Engineer: The target is a DUF5034 domain-containing protein from Hymenobacter, possibly just one domain of it: MDHTPMNHTRKMLLLGGLLLGLPACNDCGPFKQQYIDVNEARVLTERHRPGTSVVVVGAGETVAATELRLQLLLLGPAYSAVSERAGGFAAVACEPADPQYTETVDSLRVSSRYSFDATHPAGTSLNDLIQTDNGMSSLTDLLRTPQPVGRIRNERLRLAQAPASAGPQQFRVRVHLTNGEVYIVETPVLNVTP

The starting antibody Fv, numbered sequentially along each chain, is: VH: EVQLQQSGAELVRPGALVKLSCKASGFTITGFIMHWVKQRPEQGLELIGWILPIDGETIYDPKFQDKASITADTSSNTAYLQLSSLTSEDTAVYYCARTFFRSLNYWGQGTTLTVSS VL: DIKMTQSPSSMSASLGESVTITCKASRDVKKFLSWYQQKPWKSPKTLIYYADKLMDGVPSRFSGSGSGQDYSLTISSLESDDTATYYCLQGYTDPWTFGSGTKLELK

Co-folded model of the target and the binder:
């Protein structure tokens, strides 16, 4: 990758959202725009049940297919640049702008090391049964166009259907970026039930 | 020094099957999306489809879905295009190309396929 | 499919002139548009990627511009070596699609 990363991530939470009685925003400074240059990927396996907290599930744990979410993490060092537009009109913000992701995903493939059902043997693509968390798009349809990294990080992936039977699954996610970078990550082995 | 060397010209009969090759040197095809392109005589360029060899993912233009099969062998650093049920409409030059940034940045020299009764 | 309308289909121009070839996409292609030069009996050569980025080794008299649906290739100060057919390609949506080509001849 041609980017030169700078090792900095800033979290600045200004919870002064009490608009009632806000002080004059004289302590807000101009903020440098932060950028993320992806150099690592991870995948989290989460159990989502209505009315309960989201739980990360690990090796050997059981999760129902309908509750399972895969969250892809695309990570890298931050670097700073002075924003030409910002001019530091800090009166707009009492907090820094969110980091921007400069890279673009042009394909993403989910497979499993185990057979999922009769039409999805081990090692083959599961993209036709993977959906965005809101259920509006299949992964296949989403990736007909390149997607900004930020778009992909904002989606949790769900299964549109269950495996043929309860059993082990270990998902493999391959990310390809338009700049030619490839990342391959695997989940722990989970027991996924219909 | 990046090169894509394609197999030699083919003369085949209708209904036959042919497999064209594209051997890369100067880079490893494993992490690069590789395209195949068709050009009929005195016609423009058409994309057939592509493969990402690291996991074998392929995407085809619907016009070629039942005509073409794209594969790759990472151990020989070679991509392949198989064409089936050949007709005169398949007479063309076929190019392989390496992808960069959703564009084709290196091209093979082309393979001429002639389907003649 | 995204339809690429390339204009003109052919043109003639004199040495030293500047010419512009256009491609219009049926939908926004987000600058994922590239330009290719093809001479008779040769494979295409990539000139421009991402609408306006010049490939290494391509002379600076070639330039690309555009955004959204409308893109152009400009060749300034034409040389005899520029006699070729030029194609655009959208690489935004699968399947990727070429324009129909522009044949450029020098007078």
């Amino acid at each position: 990758m041609d980017h030169t990363p700078m090792n900095h991530t800033r979290k600045m939470l200004l919870l002064g959202g009490l608009l009632l009685g806000l002080p004059a925003c004289n302590d807000c400074g101009p903020f440098k725009q932060q950028y993320i240059d992806v150099n690592e990927a991870r995948v989290l396996t989460e159990r989502h049940r209505p009315g309960t907290s989201v739980v990360v599930v690990g090796a050997g744990e059981t999760v129902a297919a309908t509750e399972l979410r895969l969250q892809l993490l695309l990570l890298g060092p931050a670097y700073s640049a002075v924003s030409e537009r910002a001019g530091g009109f800090a009166a707009v913000a009492c907090e820094p702008a969110d980091p921007q992701y400069t890279e673009t995903v042009d394909s993403l493939r989910v497979s499993s090391r185990y057979s999922f059902d009769a039409t999805h043997p081990a090692g083959t693509s599961l993209n036709d049964l993977i959906q965005t968390d809101n259920g509006m798009s299949s992964l296949t349809d989403l990736l007909r166009t390149p997607q900004p990294v930020g778009r992909i990080r904002n989606e949790r992936l769900r299964l549109a259907q269950a495996p043929a039977s309860a059993g082990p699954q270990q998902f493999r996610v391959r990310v390809h970026l338009t700049n030619g970078e490839v990342y391959i990550v695997e989940t722990p082995v989970l027991n996924v039930t219909p | 020094e990046v090169q894509l060397q394609q197999s030699g010209a083919e003369l085949v009969r209708p209904g036959a099957l042919v497999k064209l090759s594209c051997k890369a040197s100067g880079f490893t095809i494993t992490g690069f999306i590789m395209h195949w392109v068709k050009q009929r005589p005195e016609q423009g360029l058409e994309l057939i489809g592509w493969i990402l060899p690291i996991d074998g993912e392929t995407i085809y233009d619907p016009k070629f879905q039942d005509k073409a099969s794209i594969t790759a062998d990472t151990s020989s650093n070679t991509a392949y295009l198989q064409l089936s049920s050949l007709t005169s409409e398949d007479t063309a030059v076929y190019y392989c190309a390496r992808t960069f940034f959703r564009s084709l940045n290196y091209w093979g020299q082309g393979t001429t396929l002639t389907v003649s009764s | 499919d995204i339809k690429m309308t390339q204009s003109p289909s052919s043109m003639s121009a004199s040495l030293g002139e500047s010419v512009t070839i256009t491609c219009k996409a049926s939908r926004d292609v987000k600058k994922f548009l590239s330009w290719y030069q093809q001479k008779p009996w040769k494979s295409p050569k990539t000139l421009i990627y991402y609408a306006d980025k010049l490939m290494d080794g391509v002379p600076s008299r070639f330039s690309g511009s555009g955004s959204g649906q409308d893109y152009s290739l400009t060749i300034s100060s034409l040389e005899s070596d520029d006699t070729a057919t030029y194609y655009c390609l959208q690489g935004y949506t699968d399947p990727w699609t070429f324009g129909s080509g522009t044949k450029l001849e020098l007078k």

Analyst: Every structure and binding outcome here comes from computation rather than experiment.

Engineer: Heavy Phe100, in CDR-H3, rests against target Asn179. True or false: Phe100Leu would boost affinity.

Analyst: True, predicted affinity goes up. Leucine keeps that contact and heavy Phe101 now reaches Asn179 too, although light Asp94 loses a backbone hydrogen bond to target Arg144. A smaller side chain may let CDR-H3 settle against this target loop. This candidate becomes the parent.

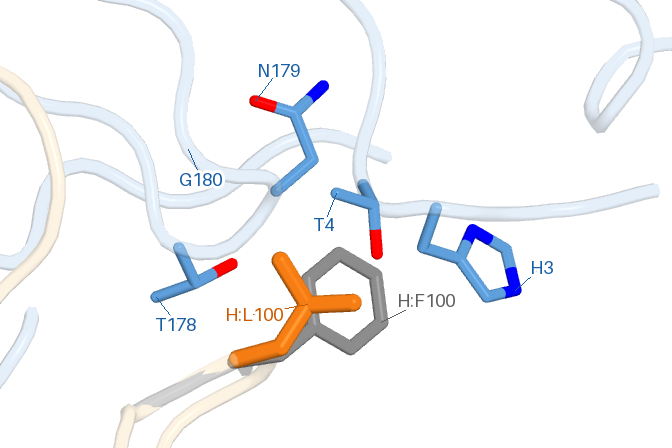
Heavy Phe100Leu near target Thr178, Asn179 and Gly180, with the old side chain gray, the new one orange and target residues blue. Dashes in these pictures mark polar contacts in a single prediction; only those that persist from model to model count as bonds in the text.

Engineer: I'm thinking about heavy Ile54Val/Arg98Ser. Ile54, in CDR-H2, touches target Arg174 and Ile184, while Arg98 has no steady target contact. Worth it?

Analyst: Probably not; binding is predicted to fall sharply. Valine trades Ile184 for Val182. Heavy Arg102 gains a salt bridge to target Asp106, but heavy Phe101 stops packing against Thr178. Either shorter hydrophobic reach or lost support for CDR-H3 could be responsible.

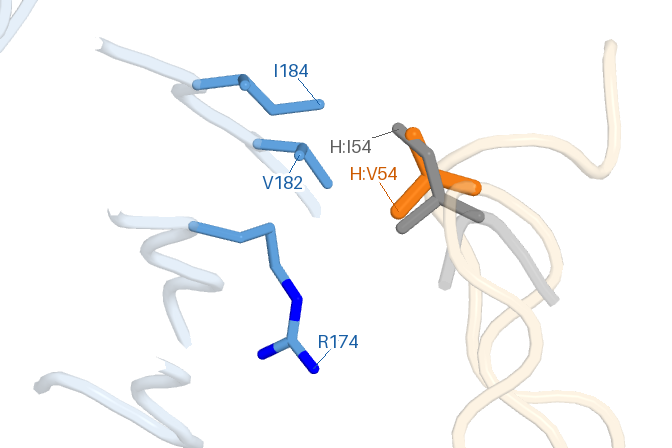
Heavy Ile54Val with target Arg174, Val182 and Ile184.

Engineer: In CDR-L3, light Thr93 hydrogen-bonds to the backbone of target Arg144, which light Asp94 only grazes. Would Thr93Leu/Asp94Glu leave binding unaffected?

Analyst: No, modelled binding rises. Leu93 lies against target Arg144 and Thr145, while Glu94 packs against Arg144 and makes backbone hydrogen bonds with it. Heavy Glu57 also gains a hydrogen bond to target Ser107. Longer side chains plausibly cover this helical edge better, though their shares can't be separated. Both carry forward.

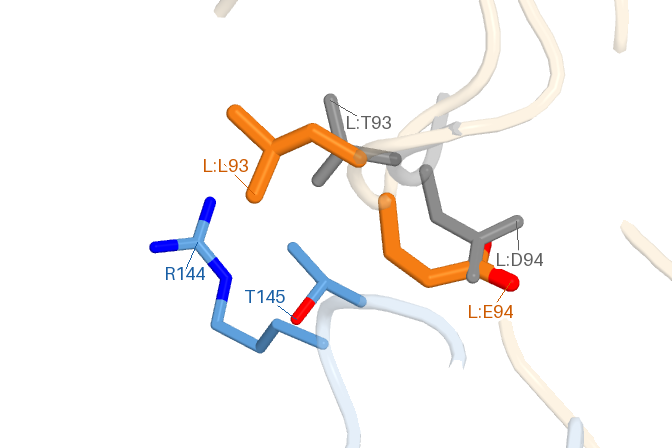
Light Thr93Leu/Asp94Glu with target Arg144 and Thr145.

Engineer: Heavy Gly31, in CDR-H1, has a backbone hydrogen bond to target His176. Heavy Glu57, in CDR-H2, bonds to Ser107 and forms a salt bridge with Arg174. Does Gly31Arg/Glu57Asp retain, exceed or fall short of the parent's binding?

Analyst: It exceeds it in the predictions. Arg31 keeps the His176 bond and extends to target Gly180, lying against it and hydrogen-bonding to its backbone. Asp57 gives up Ser107 but keeps the salt bridge and touches Arg109. The pair seems to add reach while preserving charge pairing, and both join the parent.

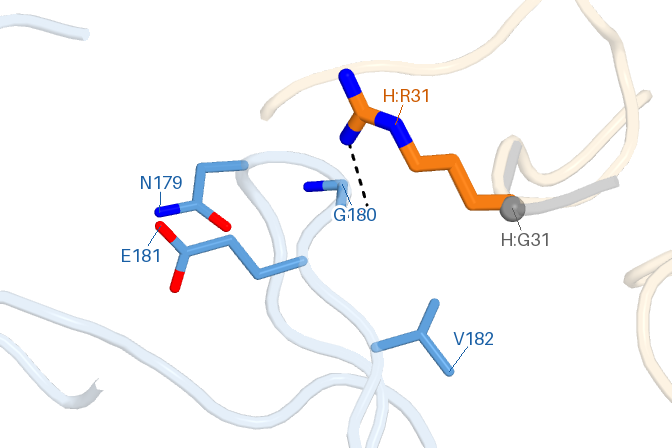
Heavy Gly31Arg beside target Asn179, Gly180, Glu181 and Val182.

Engineer: Heavy Thr99, in CDR-H3, makes no lasting target contact. True or false: Thr99Arg would strengthen binding.

Analyst: False; computed affinity stays level. Arg99 packs against target Asp106 and forms a salt bridge with it. Heavy Arg102 also pairs with that acid but loses its packing there. Two arginines sharing one carboxylate may gain little overall. The parent keeps threonine.

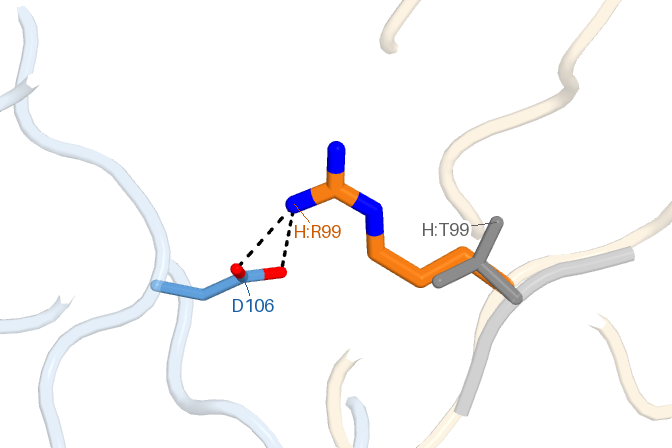
Heavy Thr99Arg with target Asp106.

Engineer: Heavy Phe32, in CDR-H1, has no steady target contact, whereas heavy Arg102, in CDR-H3, lies against target Asp106, Pro146 and Thr178. Is Phe32Arg/Arg102Leu worth trying?

Analyst: Probably not; a large drop is predicted, with a different pose. Arg32 reaches target Gly180, bonds to the Asn179 backbone and pairs with Glu181. Leu102 touches Asp106 and Ser107, leaving Pro146 and Thr178. Losing that span may hurt, but either replacement could be responsible.

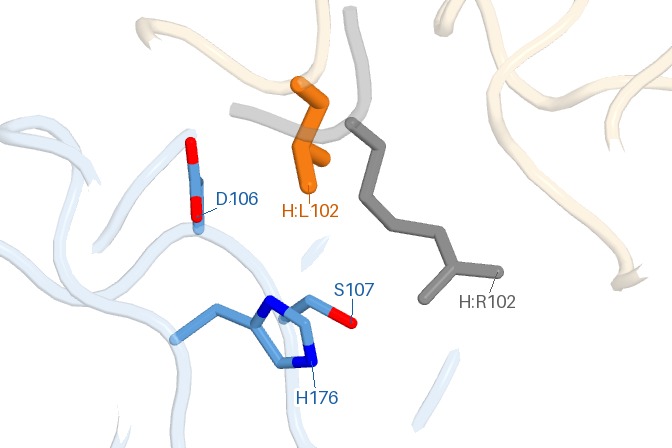
Heavy Arg102Leu with target Asp106, Ser107 and His176.

Engineer: Would heavy Phe32Arg alone leave binding unaffected, given that the phenylalanine makes no steady contact?

Analyst: No, predicted binding drops steeply. Arg32 again bonds to target Asn179 and Glu181, but the pose shifts. Heavy Arg31 and Ile33 lose His176, and heavy Leu52 loses Arg174, as Arg31 and Leu52 move toward Val182. The ring may support CDR-H1, or the new salt bridge may pull the binder out of register.

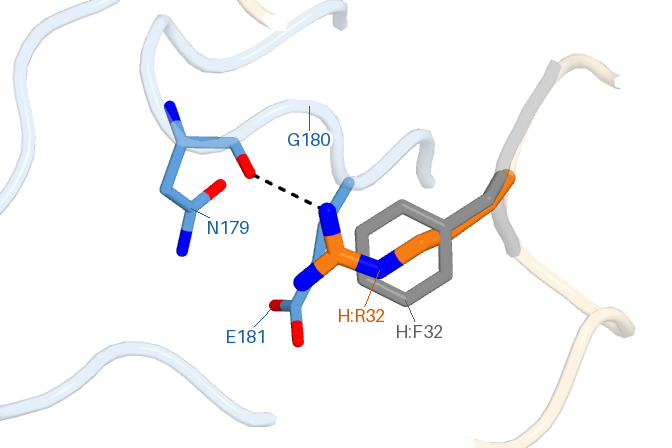
Heavy Phe32Arg with target Asn179, Gly180 and Glu181.

Engineer: Heavy Arg102Lys keeps the positive charge at the position touching target Asp106, Pro146 and Thr178. How does it compare with the parent?

Analyst: It falls far short in predicted binding. Lysine touches only Asp106. Charge alone appears insufficient, and arginine's broad, flat guanidinium group probably helps it span all three residues.

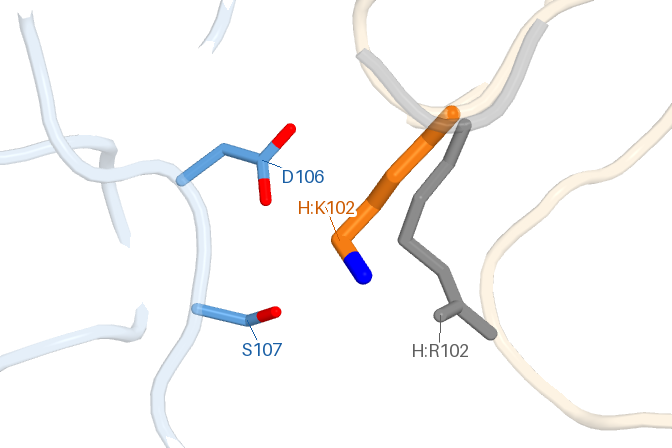
Heavy Arg102Lys with target Asp106 and Ser107.

Engineer: Light Pro95, in CDR-L3, just brushes target Arg144. True or false: Pro95Leu would raise affinity.

Analyst: False; modelled affinity goes down heavily. Leucine finds no steady contact, and the pose changes. So faint a contact hardly explains the loss. More likely, proline's constrained backbone shapes the loop that presents light Leu93 and Glu94.

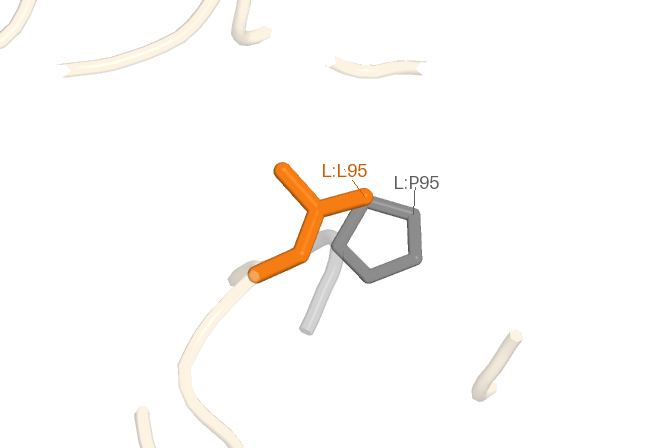
Light Pro95Leu, with no target residue close enough to be drawn.

Engineer: What about heavy Phe101Asn/Arg102Leu? Phe101 covers target Met1, Thr178 and Asn179 and bonds backbone to backbone with Thr178, while Arg102 spans Asp106, Pro146 and Thr178. Worth it?

Analyst: Probably not; the prediction is much weaker binding in another pose. Asn101 keeps the backbone bond and adds another to Thr178, but loses the packing. Leu102 again reaches only Asp106 and Ser107. One extra hydrogen bond seemingly can't make up for the surface both positions surrender.

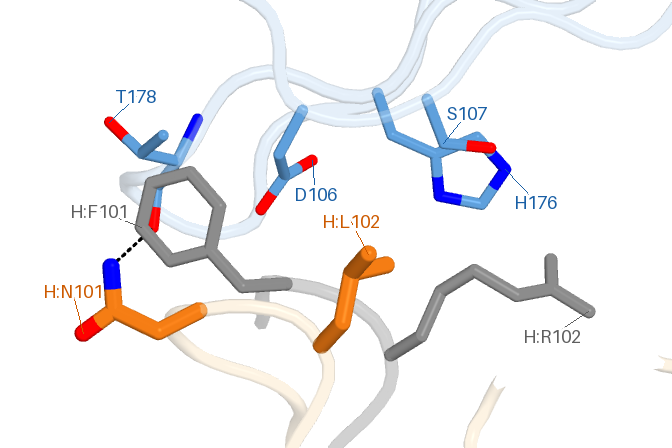
Heavy Phe101Asn/Arg102Leu with target Asp106, Ser107, His176 and Thr178.

Engineer: Light Tyr92, in CDR-L3, sits against target Thr145 and Pro146. Is it true that Tyr92Phe would leave binding unaffected?

Analyst: Yes, predicted binding is essentially unchanged. Phenylalanine keeps both contacts, suggesting that the ring does the work and the hydroxyl is dispensable. Tyrosine stays in the parent.

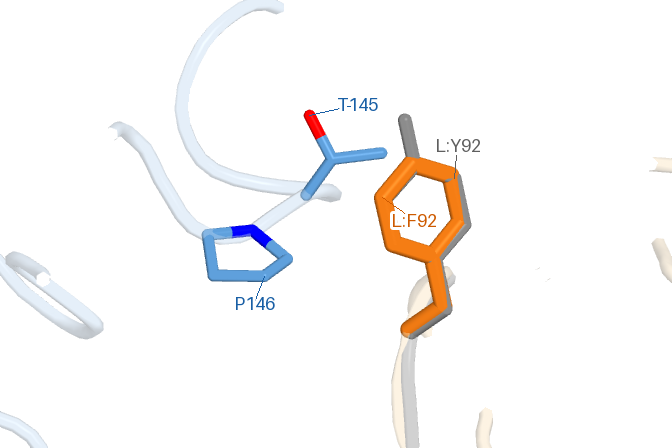
Light Tyr92Phe with target Thr145 and Pro146.

Engineer: Heavy Ile33, in CDR-H1, presses on target His176. Does Ile33Tyr retain, exceed or fall short of the parent's binding?

Analyst: It is predicted to fall far short. No reliable pose emerges, so the new contacts are unknown. Tyrosine may simply be too bulky to fit against this target strand.

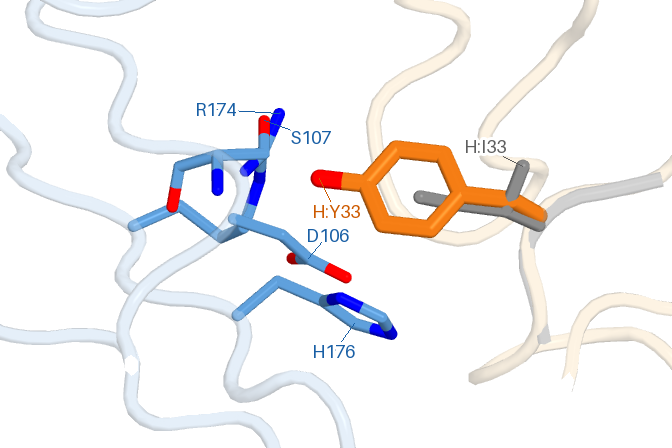
Heavy Ile33Tyr overlaid on the parent's pose, with target Asp106, Ser107, Arg174 and His176.

Engineer: Heavy Asp57 touches target Arg109 and pairs with Arg174. True or false: Asp57Ser would improve affinity.

Analyst: False; computed affinity falls a long way. The pose changes, and serine only skims Arg174. Both glutamate and aspartate form the salt bridge, so this basic patch probably needs a negative charge opposite it.

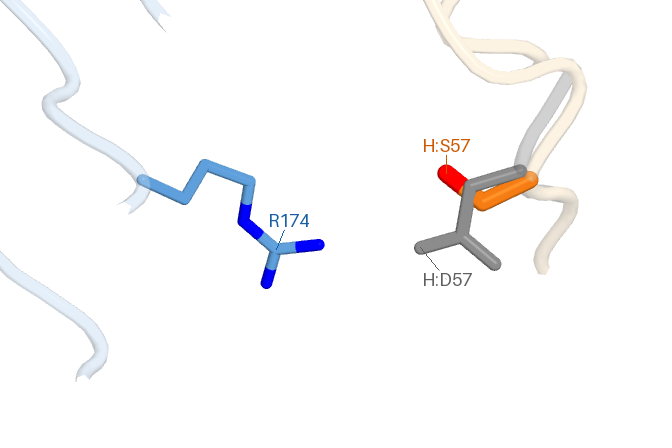
Heavy Asp57Ser with target Arg174.

Engineer: Consider heavy Phe32Arg/Phe101Asn, replacing one ring without steady contacts and another that covers target Met1, Thr178 and Asn179. Worth making?

Analyst: Probably not; predicted binding is far weaker, with no trustworthy placement on the target. Phe32Arg already causes a large predicted loss alone, so this says little about Asn101 itself.

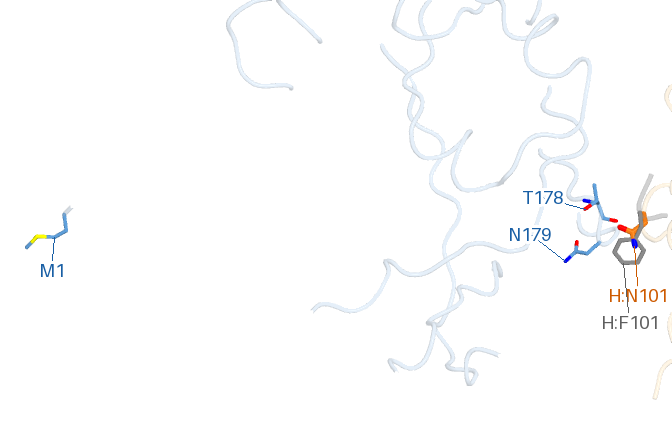
Heavy Phe101Asn with target Met1, Thr178 and Asn179.

Engineer: Would heavy Arg102Ser, shortening the side chain that meets target Asp106, Pro146 and Thr178, leave binding unaffected?

Analyst: No, a steep drop is predicted, and the binder has no dependable pose. Serine presumably lacks the reach to bridge those residues, which fits the contacts lost with lysine and leucine.

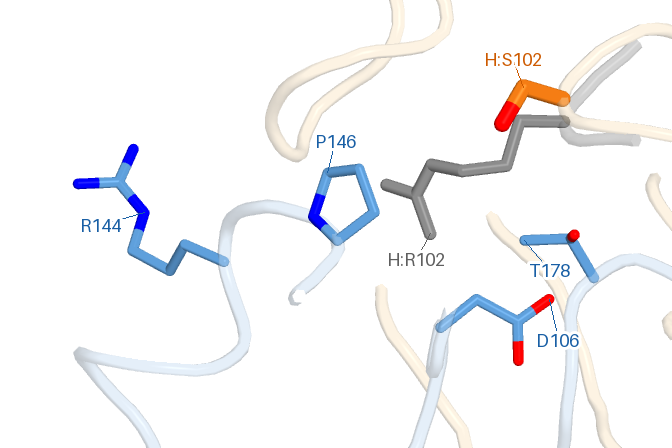
Heavy Arg102Ser overlaid on the parent's pose, with target Asp106, Arg144, Pro146 and Thr178.

Engineer: Light Phe32, in CDR-L1, touches target Pro146, and heavy Phe101 covers Met1, Thr178 and Asn179. How does heavy Phe101Leu/light Phe32Tyr compare with the parent?

Analyst: It retains the predicted binding. Leu101 loses Met1 but keeps the other contacts and the backbone bond to Thr178, while Tyr32 still meets Pro146. Nonpolar bulk may suffice at heavy 101, though the two effects could offset each other. Neither is adopted.

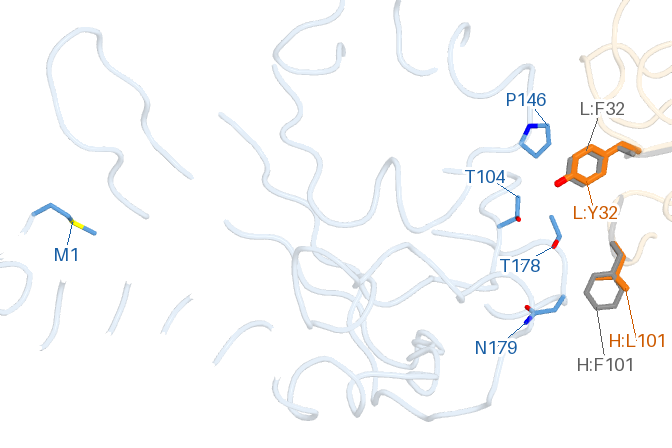
Heavy Phe101Leu/light Phe32Tyr with target Met1, Pro146, Thr178 and Asn179.

Engineer: Heavy Arg31 holds target His176 through its backbone and also engages Gly180. True or false: Arg31Ser would boost affinity.

Analyst: False; predicted affinity goes down. Serine keeps the His176 bond and touches Val182, but both the packing and the hydrogen bond at Gly180 disappear. That suggests arginine's long side chain contributes in its own right.

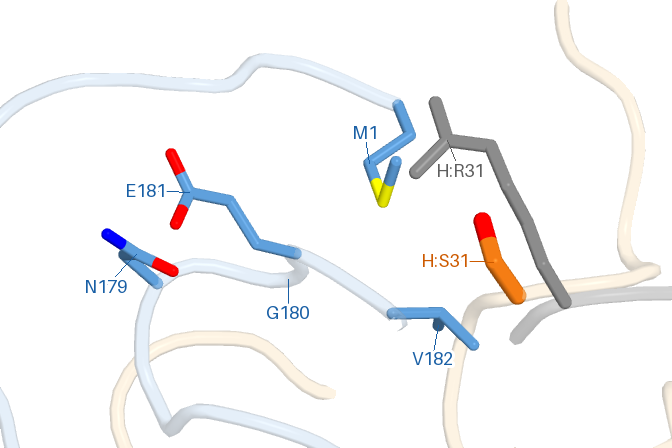
Heavy Arg31Ser with target Asn179, Gly180, Glu181 and Val182.

Engineer: Which design comes out best overall?

Analyst: The parent carrying heavy Gly31Arg/Glu57Asp/Phe100Leu and light Thr93Leu/Asp94Glu. Its predicted binding is far better than the starting design's, and its interface is modelled with confidence.

Its sequence is: VH: EVQLQQSGAELVRPGALVKLSCKASGFTITRFIMHWVKQRPEQGLELIGWILPIDGDTIYDPKFQDKASITADTSSNTAYLQLSSLTSEDTAVYYCARTLFRSLNYWGQGTTLTVSS VL: DIKMTQSPSSMSASLGESVTITCKASRDVKKFLSWYQQKPWKSPKTLIYYADKLMDGVPSRFSGSGSGQDYSLTISSLESDDTATYYCLQGYLEPWTFGSGTKLELK

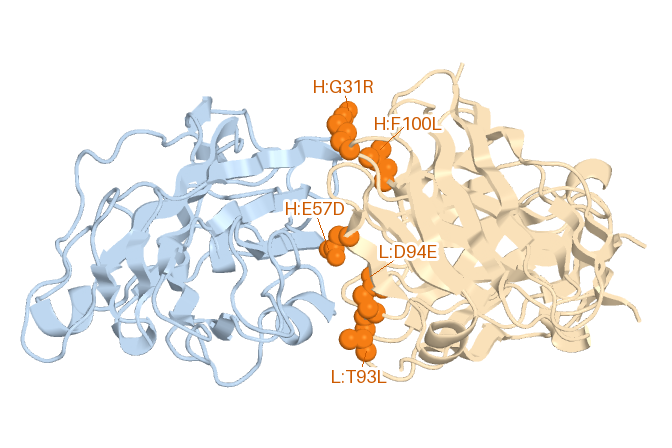
The whole final complex, with the target pale blue, the binder pale orange and the side chains that differ from the start as orange spheres.

Engineer: So what does this target want from a binder?

Analyst: The predictions favor arginine at heavy 102, spanning target Asp106, Pro146 and Thr178, and at heavy 31, reaching Gly180. They favor acids at heavy 55 and 57 facing Arg109 and Arg174, although only 57 is varied here. Aliphatic side chains at heavy 33, 52 and 54 cover the strands bearing His176, Val182 and Ile184. Leucine at heavy 100 and a sizeable hydrophobic residue at 101 suit the Thr178 and Asn179 loop.

On the light chain, they favor aromatic rings at 32 and 92 against target Pro146, with Leu93 and Glu94 together against Arg144.

They argue against replacing heavy Arg102, even with lysine, neutralizing heavy 57 or putting a bulky ring at heavy 33. They also favor keeping heavy Phe32 and light Pro95, which hardly meet the target but may shape the loops that do. An added salt bridge is no guarantee of a predicted gain, particularly when it displaces existing contacts.